# Notebook: a 77-residue minibinder against a GNAT acetyltransferase

The target is a GNAT family acetyltransferase from *Ligilactobacillus pobuzihii*.

Target sequence: MLKIKPVTLNQLAQLQEISRQTFLDTFGSDNTSTNMQAYLNEAYSAKKLTNELKDPNSFFFFACFDKTILGYLKLNVNNAQTEKMPQNALEIERIYVKKEYKHQRIGTKLFQKALDLAKSQQKNTLWLGVWENNPVALKFYSKLGFEQIGDHIFQLGDDPQRDLIMQKRLGSNKIN

Starting binder: MLTEEEKEKFEKYRKIIRYIERWGSQFYFLDSKEGSAAAEQFKKLFEDEEFRDLVARLKEKFGPEEYRELLQKLLGG

Predicted structure:
């Protein structure tokens, strides 16, 4: 049976493994192994993940089927959020499902956990960043009641890119 | 130790890296045209001359452990 469970400190190795694997699955095919290893060694180090697991404002969850970890979720509140947001907001920083399991509604169950945590933390909004050129993700979040409330524009060389800030007010979804 | 210019560039790239990482952690990116395009942005980051110069300056100015900590903050948020 699929379960969404909090990650504990004794699962640090498993958290590091899935974090690195999910990043590699997305970015690894078009990047050199040297650049990838430099990023993975710093962004998903044991020290960094330990500090995040100990932070009372950061929350990690695994999607599990028996002993198999199929995906993970990282949620932030208060000063753990990656951008300055109101205190009543909860950030979905990472919501990831291993590519082998992507057609099994695991992402929806991870999203439901984010809703449950927002309720338990007395938060009335959810937010996330999403790339403007990801129409599949935009359609998914729009169906879940997210609306764009802002953006960030940046350039790498002459290539401007736009990160959309999407927000869902809790209680705006009237369909069960 | 960091000049004001270096601090501004550090924050600029820390934010850009954060945006790109969040794009890739969405469960709909895998094995898609959009996923390949996002991976190209990550590749462009490591090819960006300003970013590479920043990393080189950090490595030159700091001892190995402090450099590692700064790189971790830059890349990992």
């Amino acid at each position: 049976m699929l379960k969404i469970k909090p990650v504990t400190l004794n699962q640090l190795a498993q958290l590091q493994e899935i974090s690195r694997q999910t990043f590699l699955d997305t970015f690894g095919s078009d990047n050199t192994s040297t650049n990838m290893q430099a990023y993975l060694n710093e962004a998903y180090s044991a020290k960094k993940l330990t500090n995040e697991l100990k932070d009372p404002n950061s929350f990690f969850f695994f999607a599990c089927f028996d002993k198999t970890i199929l995906g993970y979720l990282k949620l932030n509140v208060n000063n753990a959020q990656t951008e300055k947001m109101p205190q009543n907001a909860l950030e979905i920083e990472r919501i990831y499902v291993k590519k082998e399991y992507k057609h099994q509604r695991i992402g929806t169950k991870l999203f439901q956990k984010a809703l449950d945590l927002a309720k338990s933390q007395q938060k009335n909004t959810l937010w996330l960043g999403v790339w403007e050129n990801n129409p599949v993700a935009l359609k998914f979040y729009s169906k879940l009641g997210f609306e764009q409330i802002g953006d960030h524009i940046f350039q790498l060389g002459d290539d401007p890119q736009r990160d959309l800030i999407m927000q869902k007010r809790l209680g705006s979804n009237k369909i069960n | 130790m960091l000049t004001e210019e270096e601090k501004e560039k550090f924050e600029k790239y820390r934010k850009i890296i954060r945006y790109i990482e969040r794009w890739g952690s969405q469960f709909y990116f895998l094995d898609s045209k959009e996923g390949s395009a996002a991976a190209e942005q990550f590749k462009k980051l490591f090819e960006d001359e300003e970013f590479r110069d920043l990393v080189a300056r950090l490595k030159e100015k700091f001892g190995p452990e402090e450099y590692r900590e700064l790189l971790q903050k830059l890349l990992g948020g």

Every structure and every verdict on binding here is computed; nothing has been measured.

## F46H/Q72K

The first mutant changes F46 on helix 2 to histidine and Q72 on helix 4 to lysine. Against the current lead, here the starting binder, the modelled interface deteriorates sharply. F46 lies against the target's N35, while Q72 rests on the target's E42 and hydrogen-bonds to its S45. With both mutations the prediction no longer settles on a placement, so there are no new contacts to read. Losing a large nonpolar ring at 46 may matter, but the pair can't be separated. The lead stays.

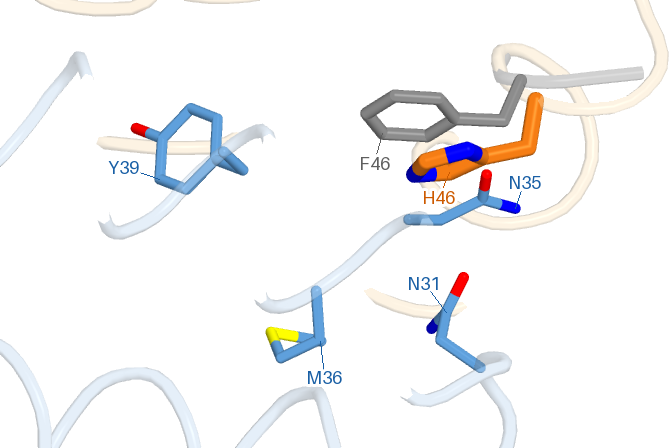
F46H laid onto the earlier design's pose, with the old side chain in gray, the new one in orange and target residues N31, N35, M36 and Y39 in blue. In every panel, a dashed line is a polar contact in that particular model; the description keeps to bonds found in a majority of the models.

## Y13S/D31E

This mutant swaps Y13 on helix 1 for serine and D31, in the loop after it, for glutamate. It comes out behind in the prediction. Y13 only grazes the target's L156, and S13 reaches nothing steadily. E31 gains a firmer contact with the target's K102, where D31 had only a light one, and its negative charge suits that lysine. The damage shows elsewhere: binder Y19 loses its hydrogen bond to H152, and I20 lets go of F27 and F154. Those losses probably outweigh the gain at K102. The lead is unchanged.

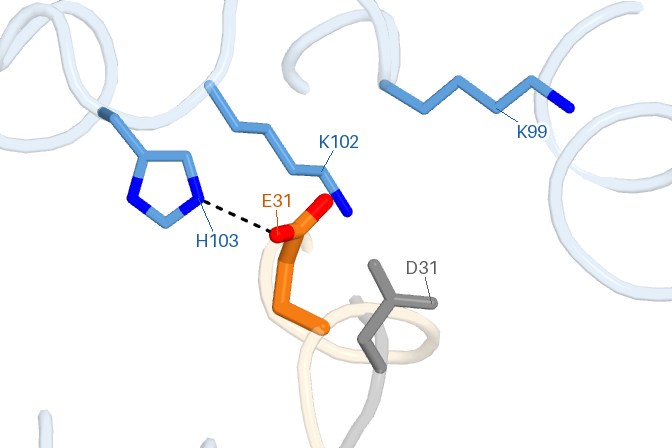
D31E near target residues K99, K102 and H103, with the old binder laid onto the new pose.

## R22F/L30A

Here R22, on helix 1, becomes phenylalanine, and L30, in the following loop, becomes alanine. The modelled interface deteriorates by a wide margin. In the lead, R22 forms salt bridges with three target acids, E83, E91 and D163, and hydrogen-bonds to T82. L30 sits against D25 and Y96, and its backbone hydrogen-bonds to K102. The mutant has no dependable placement. Phenylalanine carries no charge to answer those acids, which is a likely part of the trouble, though L30A is there too. Neither mutation is kept.

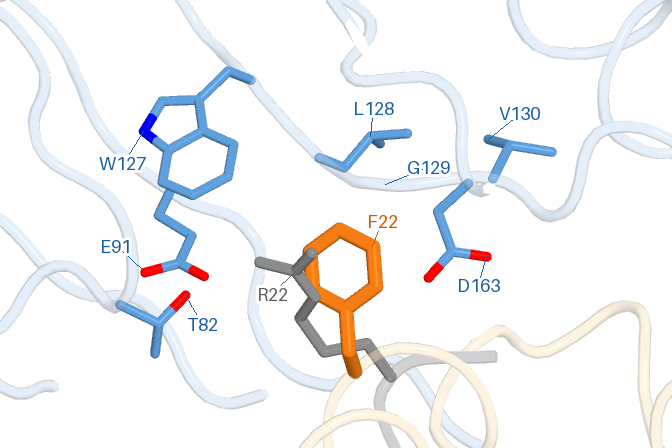
R22F, with target residues T82, E91, W127, L128, G129, V130 and D163.

## R22G/Y28V/L30F

R22 becomes glycine, and in the loop Y28 becomes valine and L30 phenylalanine. This mutant also falls far behind in the prediction, again without a trustworthy pose. Glycine has no side chain with which to meet the acids E83, E91 and D163. Y28 lies on the target's V136 and F140, and valine offers less surface and no ring. The missing charge at 22 is a plausible cause, but three mutations arrive together and none can be singled out. The starting binder remains the lead.

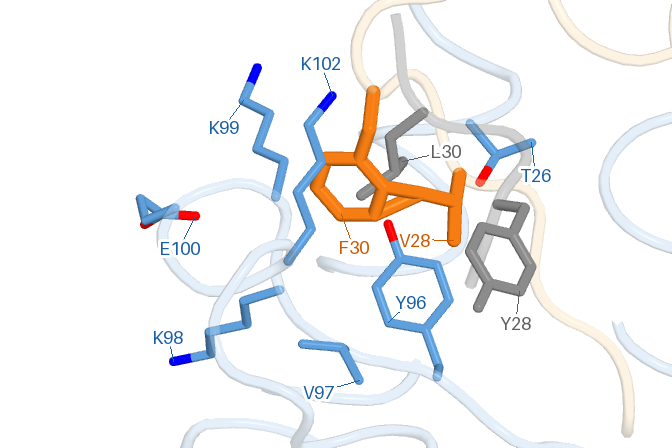
L30F and Y28V laid onto the earlier design's pose, with target residues T26, Y96, V97, K98, K99, E100 and K102.

## Y19W/E34T

Y19 on helix 1 becomes tryptophan, and E34 at the start of helix 2 becomes threonine. The modelled interface improves, and both mutations are carried forward in a new lead. W19 gives up the tyrosine's hydrogen bond to H152 but still lies on the target's H152, F154 and D163. T34 moves from P135 to W131 and N134. Elsewhere, W23 loses V130 and Q72 loses its hydrogen bond to S45, so the contact list alone doesn't account for the gain. The larger aromatic surface at 19 may help; the pair leaves that open.

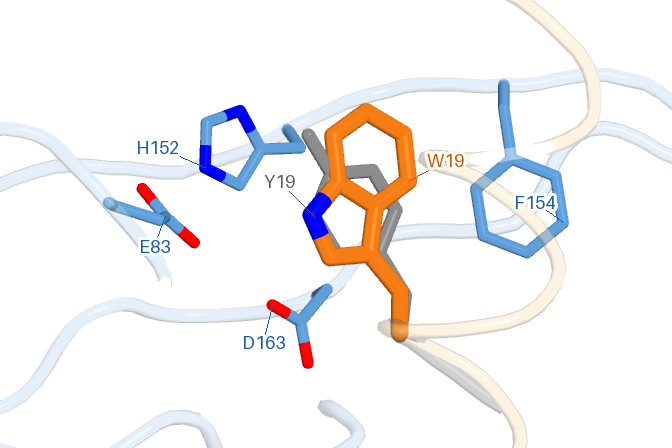
Y19W, with target residues E83, H152, F154 and D163.

## R22I/W23L/A37F

Two neighbors on helix 1 change, R22 to isoleucine and W23 to leucine, along with A37 on helix 2 to phenylalanine. The mutant comes out far behind the current lead. I22 merely skims T82 and G129, with all three salt bridges gone. L23 keeps W131 but loses F154, Q161 and the hydrogen bond to D163. F37 adds Q161 to its contact with W131. Binder residues I16 and I20 also lose F154. An uncharged side chain facing three acids is a likely weakness, shared with the smaller residue at 23. The lead stands.

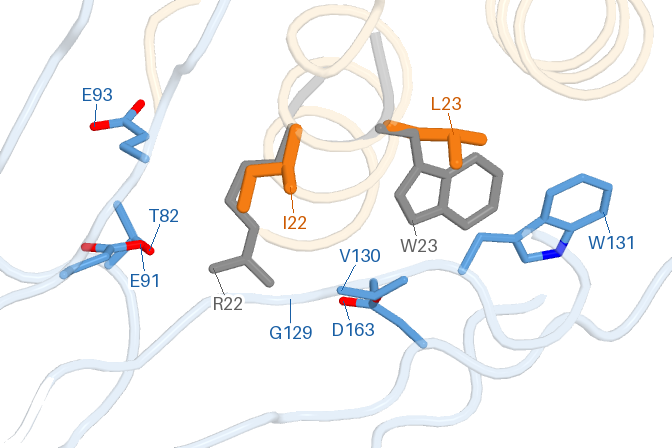
R22I and W23L, with target residues T82, E91, E93, G129, V130, W131 and D163.

## W23D/S36A

W23 becomes aspartate, and S36 on helix 2 becomes alanine. The modelled interface deteriorates. D23 still touches W131, but it loses F154 and Q161, and the old hydrogen bond to the target's D163 gives way to two like charges close together. Position 36 has no steady contact before or after. Some loop contacts vanish too: F27 with T26, Y28 with V97, and L30 with N134. Placing an acid beside D163 is probably unfavorable. The lead doesn't change.

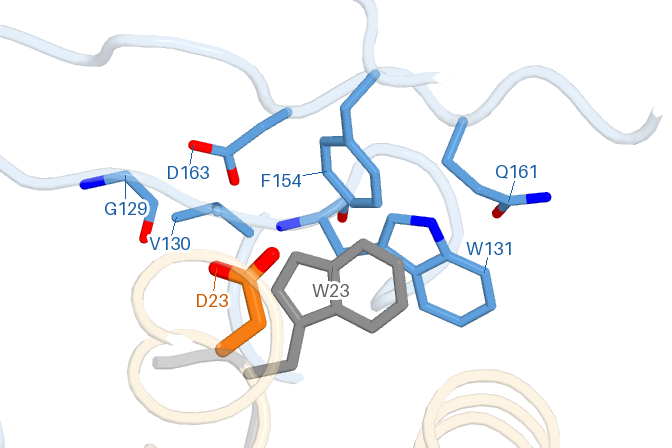
W23D, with target residues G129, V130, W131, F154, Q161 and D163.

## I16L/Y28E

I16 on helix 1 becomes leucine, and Y28 in the loop becomes glutamate. This one comes out behind in the prediction, even though the listed contacts hold up. L16 stays on F154 as isoleucine did. E28 stays on V97 and adds a hydrogen bond to the backbone of G107, while F27 gains K102. The contacts don't explain the drop. A charged side chain against nonpolar V97 may carry a cost that they don't show. Both mutations are dropped.

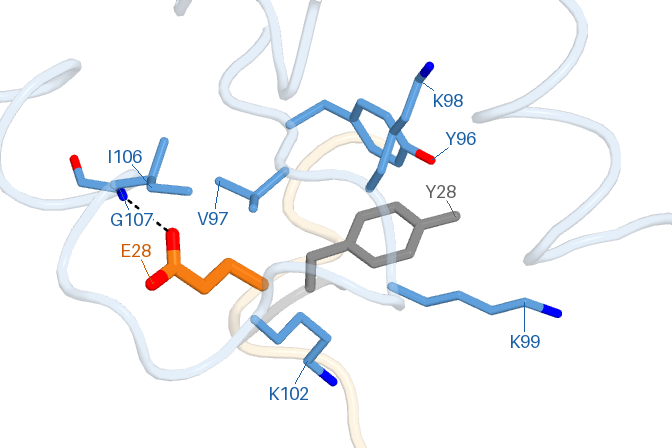
Y28E, with target residues Y96, V97, K98, K99, K102, I106 and G107.

## K44D/F46T

On helix 2, K44 becomes aspartate and F46 becomes threonine. The modelled interface collapses, with no settled placement. K44 had rested on L156 and formed a salt bridge with the target's D159; F46 had covered N35. Aspartate reverses the charge facing D159, so repulsion there is a reasonable suspicion. Threonine is also much smaller than phenylalanine, and this is the second mutant altered at 46 to lose its pose, each time with a partner mutation. The lead is retained.

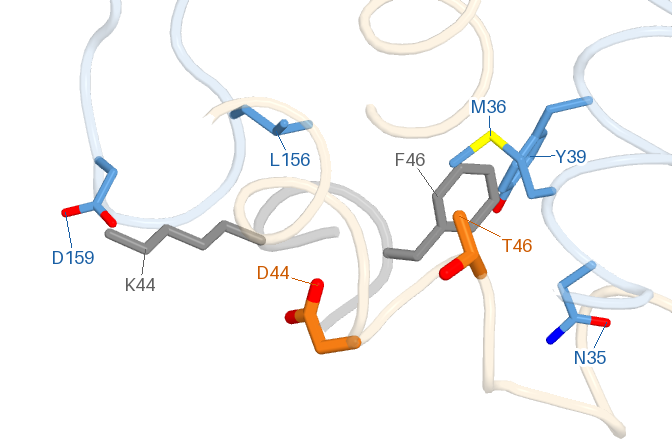
F46T and K44D, with target residues N35, M36, Y39, L156 and D159.

## A37R/A39L

Two small residues on helix 2 grow: A37 to arginine and A39 to leucine. The prediction puts this mutant behind the current lead. R37 keeps W131 and adds N133, and L39 stays on F27. Binder E21 gains Y39 and A38 gains F27, while T34 loses N134. On paper that is more contact, not less, so the contacts leave the result unexplained. Bulk may be poorly accommodated along this face of the helix, but that is only a guess. Both alanines stay.

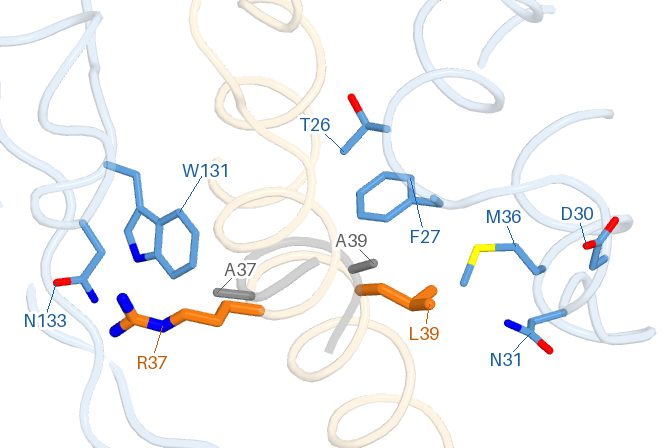
A39L and A37R, with target residues T26, F27, D30, N31, M36, W131 and N133.

## Y28W/F29L/L75Y

In the loop, Y28 becomes tryptophan and F29 leucine; on helix 4, L75 becomes tyrosine. The mutant comes out ahead and becomes the current lead, with all three mutations carried forward. Y28 had touched only V97. W28 covers I95, V97, G107 and F140 and hydrogen-bonds to the backbone of I95. L29 keeps F140 and adds V136 and A137, while Y75 keeps Y39 and adds E42. All three positions gain contact, and the broad aromatic surface of W28 likely suits its mostly nonpolar neighbors. How much each contributes is unknown.

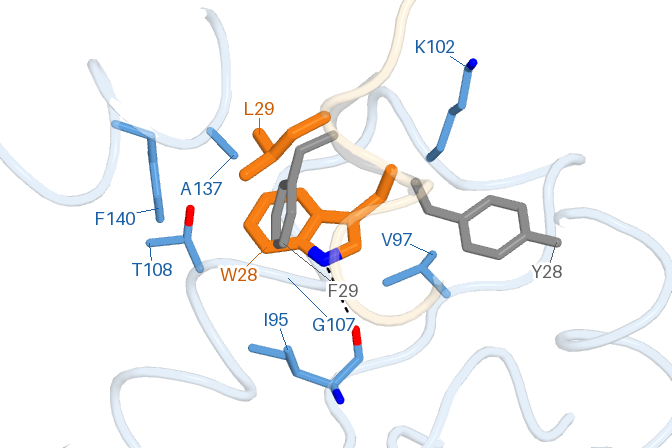
Y28W and F29L, with target residues I95, V97, K102, G107, T108, A137 and F140.

## A37S/L45Y/L71F

Helix 2 takes A37S and L45Y, and helix 4 takes L71F. The modelled interface deteriorates badly, and the binder shifts on the target. S37 loses W131, Y45 stays on L156, and F71 makes only light contact with Y39, E42 and A43. W19 exchanges H152 for W131, Q161 and a hydrogen bond to D163. I20 loses F154, and R22 loses its salt bridge with E91. The shift, with its cost to the charged pairing at 22, probably matters more than any single swap. The lead stays as it was.

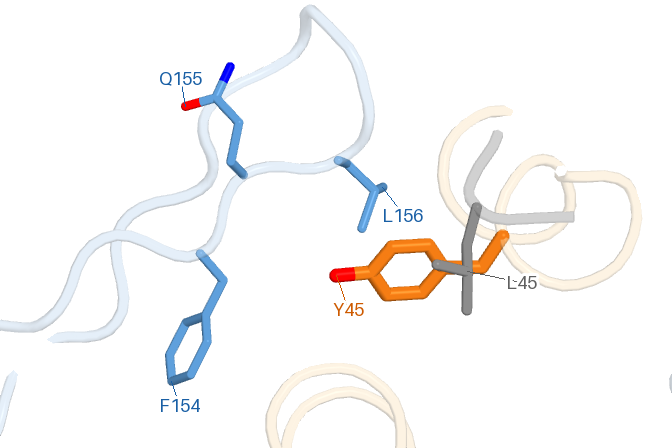
L45Y, with target residues F154, Q155 and L156.

## I16V/I17R/F42K

Helix 1 takes I16V and I17R, and helix 2 takes F42K. The mutant falls far behind, and its pose moves. F42 had been surrounded by the target's F23, F27, M36 and Y39; K42 keeps only F23 and picks up T26, with a hydrogen bond. V16 barely reaches F154, Q155 and L156. R17 stays on Y39, adds E42 and a hydrogen bond to its backbone, but comes near K48, another positive charge. Putting a charged lysine among aromatic and nonpolar side chains is a likely penalty, though not an isolated one. None of the three is kept.

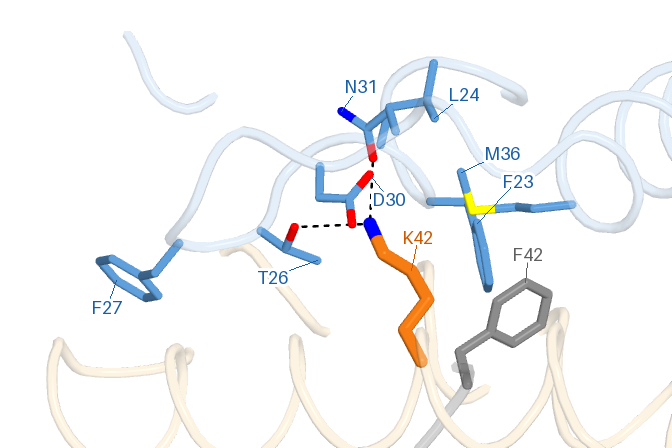
F42K, with target residues F23, L24, T26, F27, D30, N31 and M36.

## L30A/L71D

L30 in the loop becomes alanine, and L71 on helix 4 becomes aspartate. The modelled interface deteriorates heavily, and the pose shifts again. A30 brushes N134 and loses the backbone hydrogen bond to K102. D71 touches nothing steadily, where L71 had only grazed E42. R14 gains a hydrogen bond to the backbone of T82, and K15 gains F154, but W19 trades H152 for W131, I20 loses F154 and E21 loses its hydrogen bond to Y44. The smaller side chain at 30 may anchor the loop less well. The lead holds.

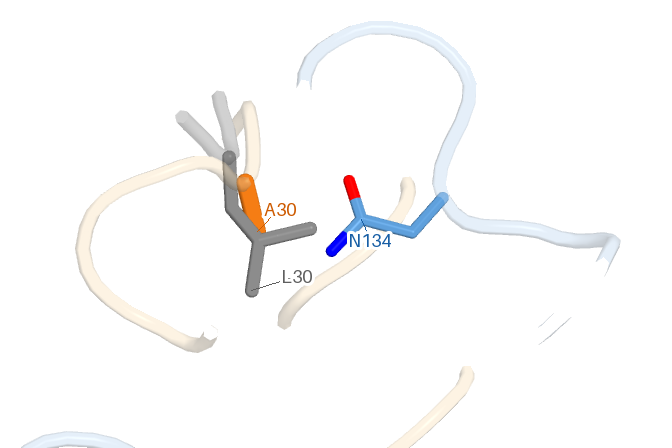
L30A, with target residue N134.

## I20F/E21D

Neighbors on helix 1 change: I20 to phenylalanine and E21 to aspartate. In the prediction this mutant is about level with the current lead, which therefore stays. F20 trades F27 for L156 and keeps F154. D21 keeps its hydrogen bonds to Y39 and Y44 and its salt bridge with R94, and gains F23, though it sits near the like-charged E93. R22 loses its salt bridge with E91, while Q26 leaves Y141 for V130 and the backbone of W131. Both swaps preserve the original character, nonpolar at 20 and acidic at 21, which probably explains the near tie.

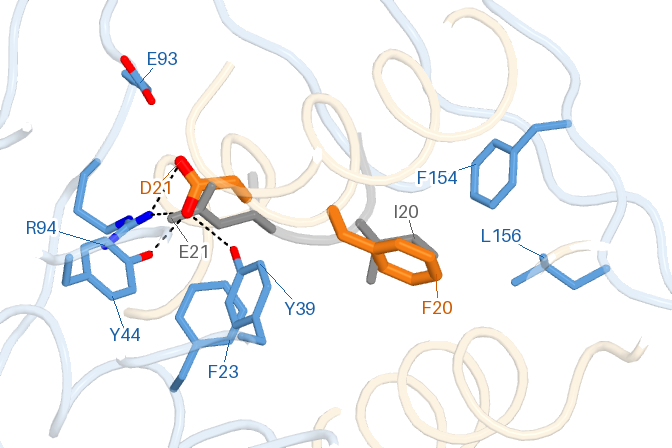
E21D and I20F, with target residues F23, Y39, Y44, E93, R94, F154 and L156.

## F27K/Y75K

F27 in the loop and Y75 on helix 4 both become lysine. The modelled interface deteriorates strongly. K27 leaves K99, stays on D25, adds T26 and hydrogen-bonds to the backbone of D25. K75 keeps Y39, with a backbone hydrogen bond to it, but loses E42. Further away, R22 loses its salt bridge with E83, E21 its hydrogen bond to Y44, and Q26 its contact with Y141. The positive charge at 27 looks suited to D25, so the scattered losses are the likelier reason for the drop. The lead is unchanged.

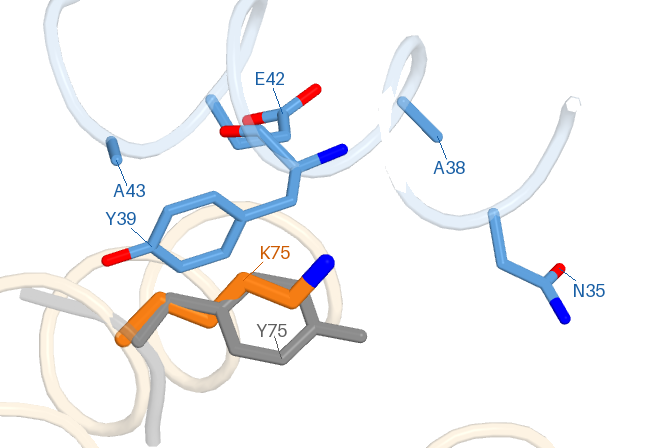
Y75K, with target residues N35, A38, Y39, E42 and A43.

## F27R/L30M

Two loop residues change, F27 to arginine and L30 to methionine. The mutant comes out ahead in the prediction, and both mutations are carried into a new lead. R27 leaves K99 and lies on D25 and T26, the same pair that K27 touched. M30 only brushes K102 and N134, without the former backbone hydrogen bond to K102. R18 gains a hydrogen bond to the backbone of T82, and W28 gains Y96. A positive charge beside D25 is a sensible match, but K27 offered one too, so charge alone can't explain the gain.

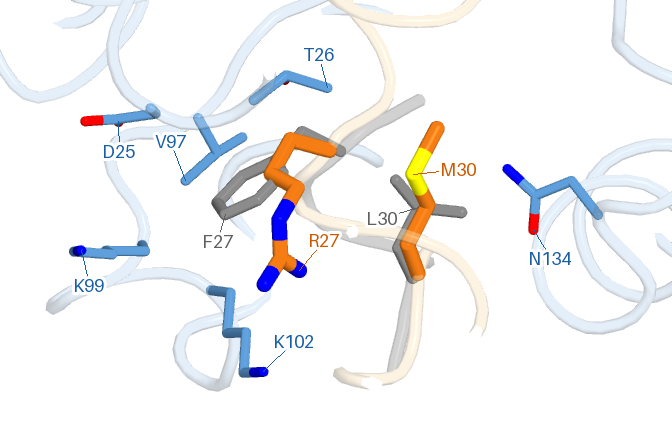
F27R and L30M, with target residues D25, T26, V97, K99, K102 and N134.

## I17Y/S25M

On helix 1, I17 becomes tyrosine and S25 becomes methionine. The result is about even with the current lead, and neither mutation is adopted. Y17 stays on Y39, as I17 did. M25 keeps R94 and adds T22 and Y44. Q41 gains W131, but D48 loses L156 and R68 loses E42. The local gains and distant losses may roughly cancel.

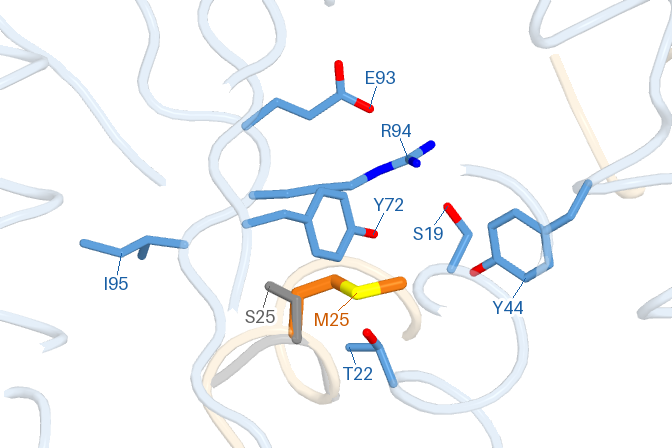
S25M, with target residues S19, T22, Y44, Y72, E93, R94 and I95.

## The final lead

The best design is the F27R/L30M mutant, which also carries Y19W/E34T and Y28W/F29L/L75Y. Its modelled interface comes out far ahead of the starting binder's.

Final binder: MLTEEEKEKFEKYRKIIRWIERWGSQRWLMDSKTGSAAAEQFKKLFEDEEFRDLVARLKEKFGPEEYRELLQKLYGG

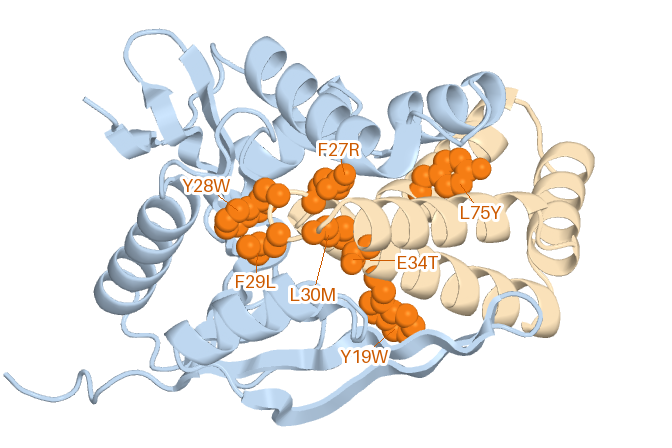
The whole final complex, with the target in pale blue, the binder in pale orange and the side chains that differ from the start as orange spheres.

## What this target wants from a binder

The predictions favor a helix 1 that combines charge with nonpolar surface. R22 faces the target's E83, E91 and D163, and phenylalanine, glycine and isoleucine there all appear in mutants that fall far behind. An acid at 21 suits R94, and aspartate serves about as well as glutamate. At 23, tryptophan covers W131, F154 and Q161; leucine and aspartate both appear in weaker mutants. Large nonpolar or aromatic residues at 19 and 20 suit the area around F154.

In the loop, a broad aromatic at 28 is favored over valine or glutamate, near I95, V97 and F140. Arginine at 27 fits beside D25, but lysine's poor showing came together with Y75K, so the preference is uncertain. At 30, methionine is in the best design, while alanine and phenylalanine appear only in losing ones.

On helix 2, F42 belongs among F23, F27, M36 and Y39, where lysine looks unsuitable. Phenylalanine at 46 is the safer choice over histidine or threonine, and a positive residue at 44 pairs with D159. Alanine at 37 outlasts phenylalanine, arginine and serine. On helix 4, Y75 fits Y39 and E42, and R68 can pair with E42.

What to avoid, then, is removing the charge at 22, reversing it at 44, or placing charge in the nonpolar surroundings of 28 and 42. Nearly all these changes were tested in company, so each lesson is a computed tendency, not an isolated effect.